# A nanobody against the helical face of an HPr protein

The chemical problem at this site is to cover a mixed surface. Aromatic and aliphatic side chains lie among polar and charged ones on neighbouring helices, so a binder has to bury the greasy groups without stranding the others away from water. The target is an HPr family phosphocarrier protein from Caldalkalibacillus, and the binder is a nanobody of 119 residues. All structures and binding effects described here come from computation, and none has been observed in an experiment.

Target: MEVVTEIYPVKKLNYQQLIQLSSIANRFASYIVIKKETFEVNAKSILALSVLPTIEGKYEIIAFGKDAKEAVDTLEYFLSNTTNQSAM

Starting nanobody: QVQLAETGGGLVQPGGARTLSCAASESINSFVVMGWYRQAPGKPRELVAEIWPGDVANYGDSLKGRFTISRDNAANTVNLQMNNLAPEDTALYYCNAVRFLGGKKENYWGQGTQVTVSS

Modelled complex:
């Protein structure tokens, strides 16, 4: 099953956030890709994530597998909480 | 449907320690994130700690490494160990749990437990 969502981070992703992202992604069986402009990278690899542009704008999260919906929902929620300042 | 019950609050002396526990009426592993928030009188509610899949923990900036969040699968609780408590830690502490079920985000809060640090 393929699931796609779009996010618009209000802040740049820092190195710690990329480590956390890869750690969370690795808990899911689905294959997970983060796409930014022409870059498509494996969300489970910190090395791959490090090549993403650090500019603001649209990111896409794409997952394929049995748990793809949960993976996308979880990663979207994580990124929304870590890039928003006081949205609680 | 889901009920969260906080325990462990009460009066504590400065420098003391306390463990808060959040029991859930369903498996704690059914949630994508669980956490602790606090609100002191006249102040906004703030994140204390949260725990994500793979035991990825985040903490509020004001806590200075004194607090630790963890899962206890045997007790089905998410616990907050608070050390070196000070009067500024006096607040109502709330448990929060979030999950996605059937394509819907479900967001649950407990009623809160009061922690009071005597000055």
């Amino acid at each position: 099953m393929e699931v796609v969502t779009e996010i618009y981070p209000v802040k740049k992703l820092n190195y710690q956030q990329l480590i956390q992202l890869s750690s969370i992604a690795n808990r899911f069986a689905s294959y997970i890709v983060i796409k930014k402009e022409t870059f498509e990278v494996n969300a489970k690899s910190i090395l791959a994530l490090s090549v993403l542009p650090t500019i603001e704008g649209k990111y896409e999260i794409i997952a394929f597998g049995k748990d793809a919906k949960e993976a996308v929902d979880t990663l979207e929620y994580f990124l929304s909480n870590t890039t928003n300042q006081s949205a609680m | 449907q889901v009920q969260l019950a906080e325990t462990g609050g009460g009066l504590v002396q400065p420098g003391g320690a306390r463990t808060l526990s959040c029991a859930a009426s369903e498996s704690i592993n059914s949630f994508v994130v669980m956490g602790w928030y606090r609100q002191a009188p006249g102040k906004p509610r703030e994140l204390v700690a949260e725990i994500w899949p793979g035991d990825v923990a985040n903490y509020g900036d004001s806590l200075k490494g004194r607090f630790t969040i963890s899962r206890d699968n045997a007790a089905n609780t998410v616990n907050l160990q608070m050390n070196n408590l000070a009067p500024e830690d006096t607040a109502l502490y709330y448990c929060n749990a979030v999950r996605f079920l059937g394509g819907k985000k479900e967001n649950y809060w407990g009623q809160g437990t009061q922690v009071t640090v005597s000055s």

Numbering runs sequentially along each chain, without an antibody scheme. At the start, the binder's W52 in CDR2 lies against the target's I24, T74, Y77 and F78. Nearby, P53 meets target R27 and T74, V56 meets Q20 and I24, and N58 hydrogen-bonds to Q20. From CDR1, V32 rests on target T74 and V33 on Y77. CDR3 brings V98, F100 and K105 to Y77, with F100 also reaching D73. Swaps are always in the binder, and each variant is compared with the baseline, the best design up to that point.

## Near F78 and Y77, and a side position in CDR1

N58L in CDR2, together with G102D in CDR3, scores above the starting design. Binder position 58 trades its hydrogen bond to target Q20 for nonpolar contact with F78, while position 102 has no lasting contact as either residue. Leucine against an aromatic ring may be worth more than an exposed hydrogen bond, though the pair cannot be separated. Both swaps enter the baseline.

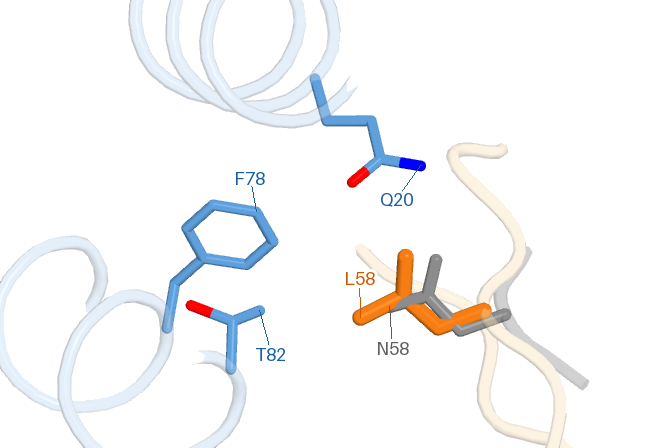
N58L is shown with target Q20, F78 and T82, with the old side chain in gray, the new one in orange and target residues in blue. These views use one predicted model apiece and draw its polar contacts as dashes; some don't hold up in repeat predictions, and the text doesn't count them.

V98F in CDR3 scores below the baseline. The valine sits against target Y77, and with phenylalanine the complex can no longer be modelled reliably. The space beside the tyrosine is probably too tight for another ring, and V98 stays.

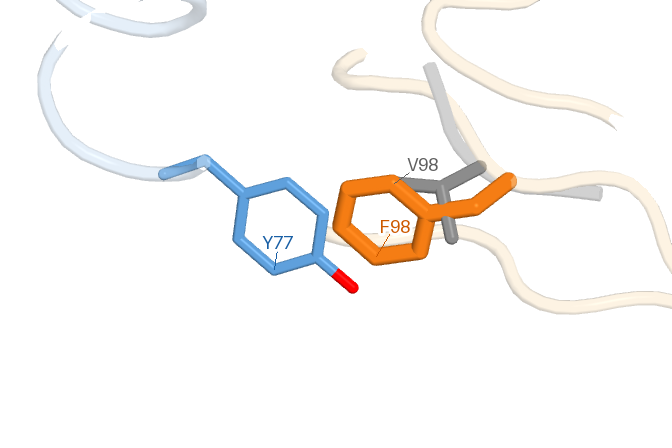
V98F is shown with target Y77.

I28V in CDR1 scores about level with the baseline. Neither side chain keeps in contact with the target, so removing a methyl group here plausibly goes unnoticed. The baseline retains I28.

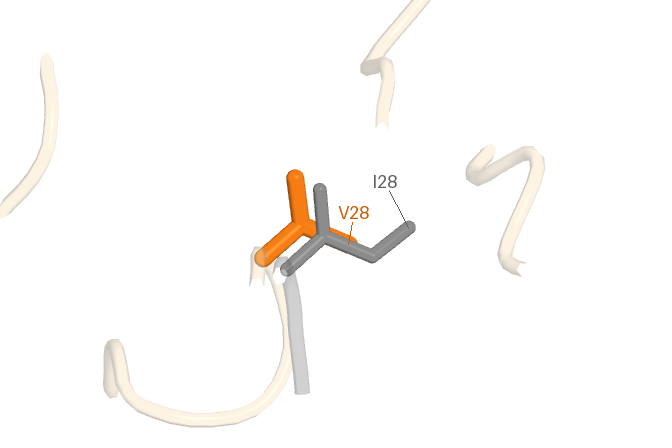
I28V is shown, with no target residue near enough to draw.

## The surface around T74 and Y77

P53D in CDR2 with F100W in CDR3 underperforms badly in silico and is dropped. In the baseline, P53 lies against target R27, and F100 against D73 and Y77; the variant has no dependable placement. Aspartate could in principle pair with the arginine, but burying its charge is costly, and tryptophan may overfill the phenylalanine's space. Either could be responsible.

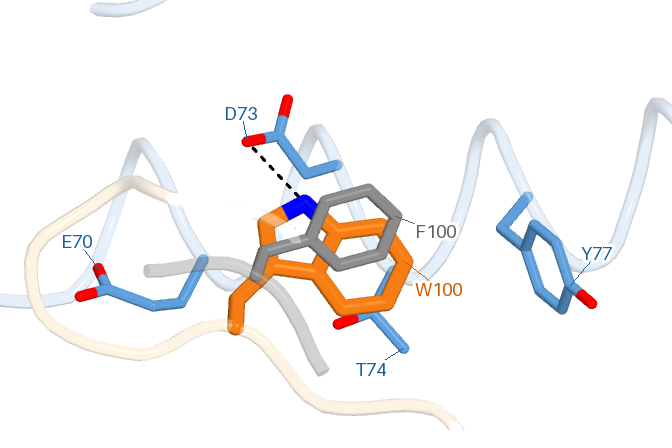
F100W is shown with target E70, D73, T74 and Y77.

W52Q in CDR2 plus K105E in CDR3 is predicted to bind far worse, and neither is kept. The tryptophan spans target I24, T74, Y77, F78 and N81, whereas the lysine only grazes Y77. The variant's position on the target is uncertain. A polar amide on this largely nonpolar patch is a likely cause, but the charge reversal may contribute too.

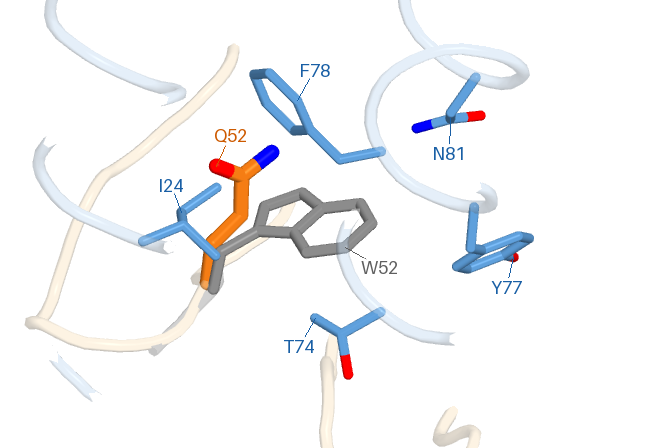
W52Q, laid onto the earlier design's pose, is shown with target I24, T74, Y77, F78 and N81.

V32L in CDR1 scores far below the baseline and is set aside. Valine rests on target T74, and leucine leaves no trustworthy model of the complex. That so small a change costs so much suggests a close fit, with little room for a longer side chain that branches farther from the backbone.

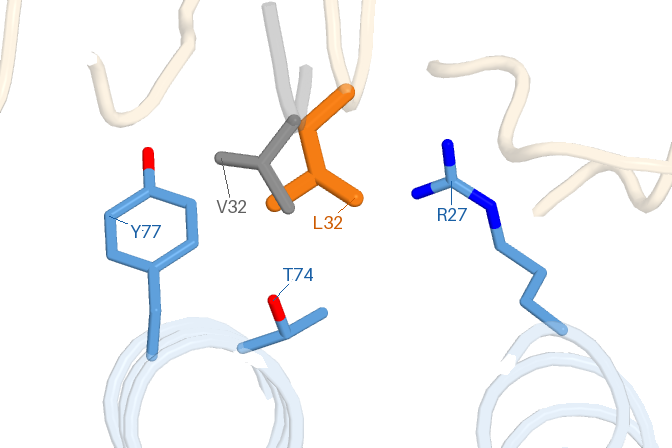
V32L is shown with target R27, T74 and Y77.

With W52L in CDR2, predicted binding is about unchanged. Leucine keeps target I24 and F78 but gives up T74, Y77 and N81. Binder V98 also loses Y77, while binder E50 now lies against that tyrosine and hydrogen-bonds to it, which may compensate. Nonpolar cover of I24 and F78 seems to matter more than the indole itself. W52 remains in the baseline.

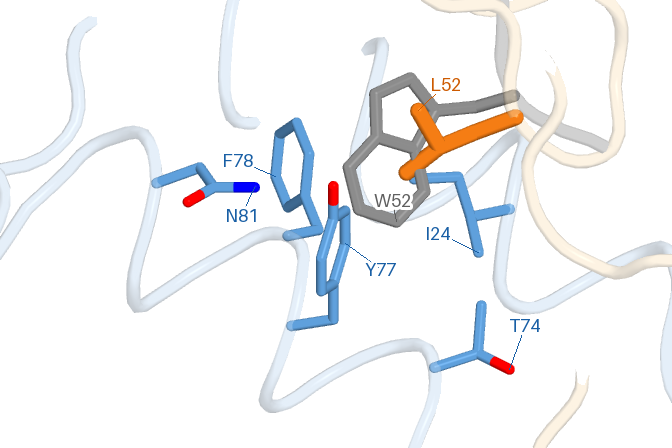
W52L is shown with target I24, T74, Y77, F78 and N81.

Combining V33L in CDR1 with E50I in CDR2 gives a variant that scores far below the baseline, which stands. V33 contacts target Y77 and E50 just brushes N81, and after the swaps no binding arrangement is well supported. Leucine may crowd the tyrosine, or isoleucine may remove a useful polar group; the result cannot distinguish these.

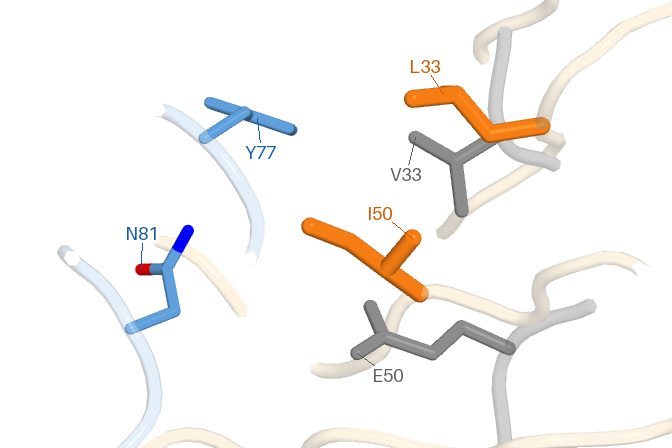
V33L and E50I are shown with target Y77 and N81.

F100Q in CDR3, on its own, is predicted to bind much worse. Phenylalanine lies against target D73 and Y77, and with glutamine the modelled placement becomes unreliable. A flexible, polar amide is presumably a poor substitute for a flat ring beside the tyrosine. F100 is retained.

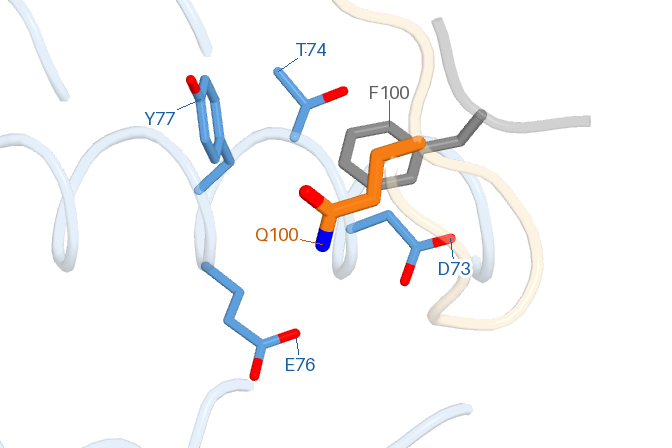
F100Q is shown with target D73, T74, E76 and Y77.

V32L in CDR1, this time with G54A in CDR2, underperforms heavily in silico and is discarded. The baseline has V32 on target T74 and G54 at the fringe of R27, while the variant yields no convincing complex. V32L alone does similar damage, so little can be learned about the alanine.

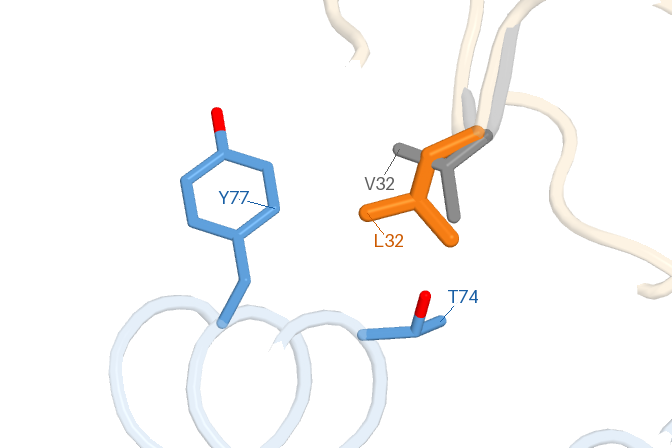
V32L, laid onto the earlier design's pose, is shown with target T74 and Y77.

## The CDR2 and CDR3 flanks

A57T in CDR2 with L101R in CDR3 outperforms the baseline in silico. Binder position 57 only skims target Q20 before and after, and position 101 makes no persistent contact either way. Elsewhere, binder F100 extends its reach to target T74. The swapped residues' own contacts do not explain the gain, which may come from a small change in loop shape. Both are carried forward.

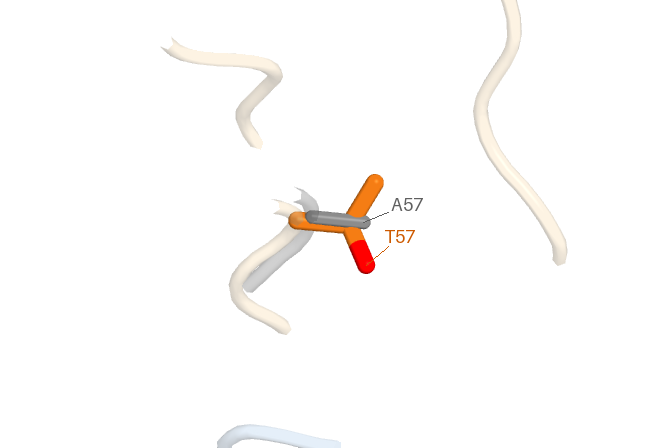
A57T is shown, with no target residue close enough to appear.

Y59R in CDR2 with F100A in CDR3 is predicted to bind worse, so the baseline holds. Position 59 has no stable contact as either residue. Alanine at 100 keeps target Y77 but loses D73 and T74, and binder L58 loses F78. In return, binder P53 gains T74, and D102 forms a salt bridge with target K69 and a backbone hydrogen bond to D73. These additions apparently fail to offset the losses, though Y59R may share the cost.

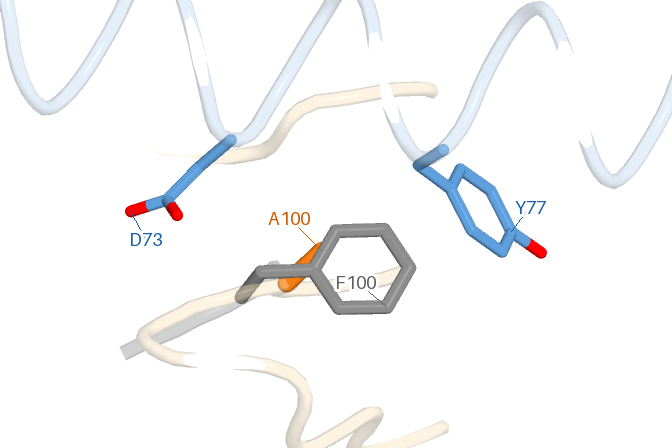
F100A, with the old binder laid onto the new pose, is shown with target D73 and Y77.

V56W and L58F, both in CDR2, together score below the baseline and are not adopted. Tryptophan keeps target Q20, exchanges I24 for I19 and hydrogen-bonds to S23, while phenylalanine adds Q20 to the F78 contact. The nanobody shifts: its N29 and F31 gain backbone hydrogen bonds to target R27, and W52 loses T74. The extra bulk seems to push the binder out of a better seat.

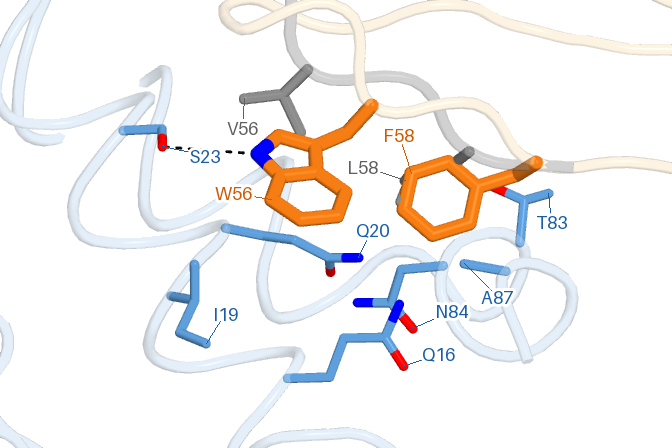
L58F and V56W are shown with target Q16, I19, Q20, S23, T83, N84 and A87.

## From R27 across to the outer edges of the site

P53I in CDR2 scores far above the baseline and becomes part of it. Proline at this stage contacts target I24 and R27; isoleucine contacts only R27, and binder L58 loosens from F78. The contacts alone therefore do not account for the gain. A branched hydrocarbon may fit the aliphatic stem of the arginine better, and replacing proline may also relax the loop.

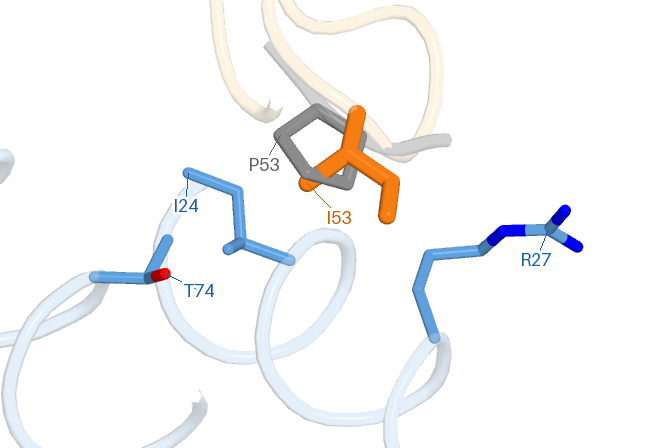
P53I is shown with target I24, R27 and T74.

The CDR3 pair F100L and G103L is predicted to bind far worse and is left behind. Leucine at 100 holds target D73 and Y77 but loses T74, and position 103 stays at the margin of K69. Binder V33 also loses Y77, and W52 loses T74. The centre of the interface appears to loosen, whether from losing the ring or from restricting a flexible glycine position.

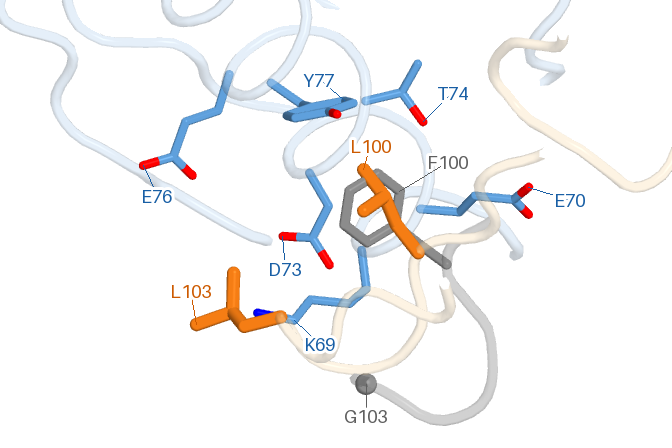
F100L and G103L are shown with target K69, E70, D73, T74, E76 and Y77.

V32T in CDR1 with L58G in CDR2 underperforms in silico, leaving the baseline as it is. Threonine, close to valine in shape, still meets target T74. L58 lightly touches target Q20, F78, T82 and S86, whereas glycine just reaches N84 and S86. Binder Y59 gains target M88, and W52 loses T74. Either the added hydroxyl or the missing leucine could explain the decline.

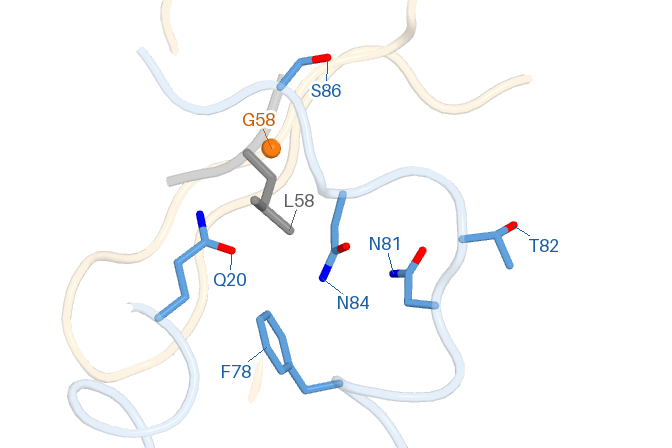
L58G is shown with target Q20, F78, N81, T82, N84 and S86.

I53V in CDR2 performs about the same as the baseline in silico. Valine lies against target R27 just as isoleucine does, which suggests that their shared branching next to the backbone matters more than the extra carbon. I53 stays.

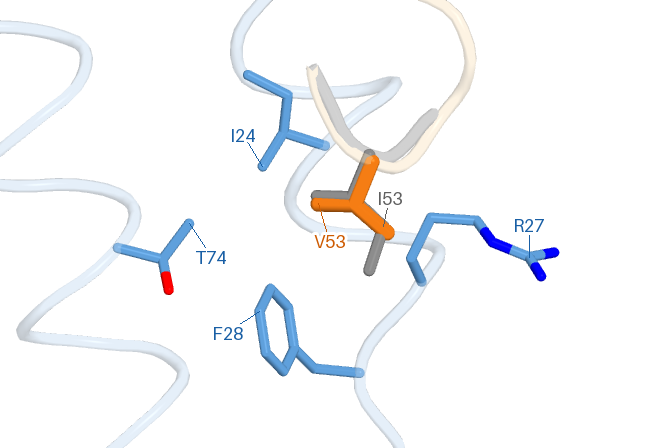
I53V is shown with target I24, R27, F28 and T74.

L58A in CDR2 plus G103S in CDR3 scores below the baseline and is not carried on. Alanine exchanges the leucine's light contacts for a faint one with target Q85, and serine brushes D73 as well as K69. Along with the L58G variant, this hints that even a loosely placed leucine is useful, although neither variant changes position 58 alone.

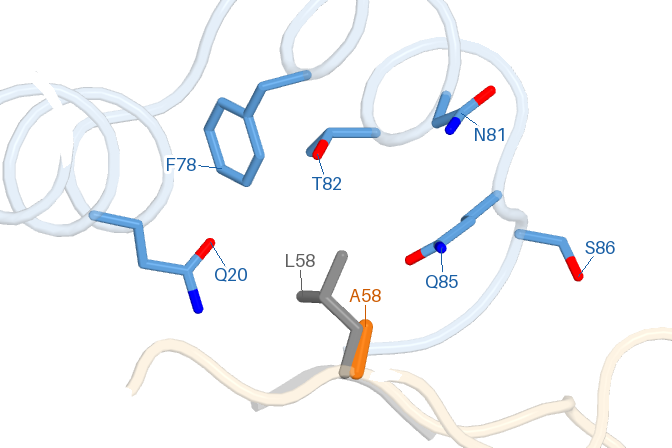
L58A is shown with target Q20, F78, N81, T82, Q85 and S86.

I53A in CDR2 with V98T in CDR3 is predicted to bind much worse, and both are dropped. Alanine still meets target R27 and threonine still meets Y77, so no lost partner explains the result. Alanine may cover too little of the arginine, or the hydroxyl may sit badly against the tyrosine ring.

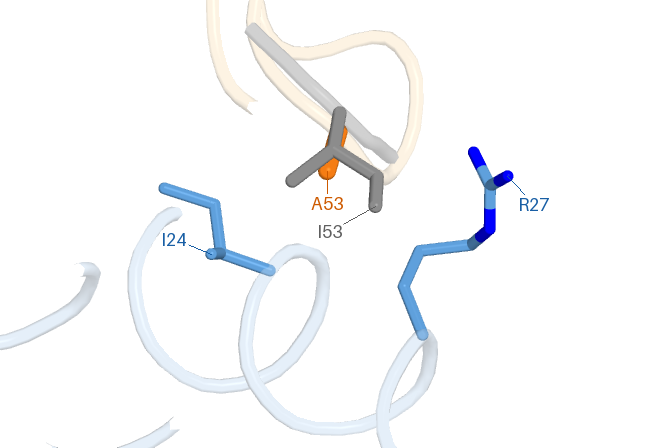
I53A is shown with target I24 and R27.

## The resulting interface

The best design overall carries P53I, A57T, N58L, L101R and G102D. It is predicted to bind far better than the start, and its interface is modelled with confidence.

Final nanobody: QVQLAETGGGLVQPGGARTLSCAASESINSFVVMGWYRQAPGKPRELVAEIWIGDVTLYGDSLKGRFTISRDNAANTVNLQMNNLAPEDTALYYCNAVRFRDGKKENYWGQGTQVTVSS

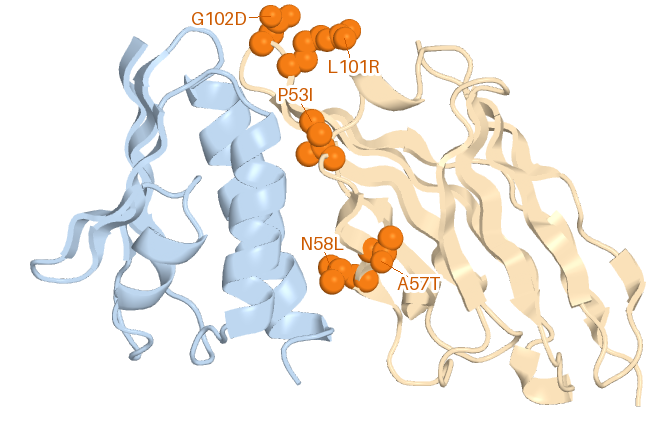
The whole final complex is shown with the target in pale blue, the binder in pale orange and side chains that differ from the start as orange spheres.

The predictions favor a closely fitted, mostly nonpolar cover over the target's I24, T74, Y77 and F78 and against R27. Binder V32, V33 and V98 supply compact side chains at T74 and Y77, with K105 alongside the tyrosine. Position 100 does best as phenylalanine, spanning target D73, T74 and Y77. Position 52 accepts tryptophan or leucine over I24 and F78, and V56 covers Q20 and I24. The clearest gain comes from isoleucine at binder position 53 beside target R27, where valine serves about as well. Leucine at 58 has weaker support, and the contributions of T57, R101 and D102 are unresolved.

The predictions argue against enlarging binder V32 or V98 and against glutamine at 100. From paired swaps, they also caution against more bulk at 33, 56 and 58, polar residues at 52 and 53, and very small ones at 53 and 58. New hydrogen bonds or salt bridges at the rim are not expected to help if they come at the cost of the central fit.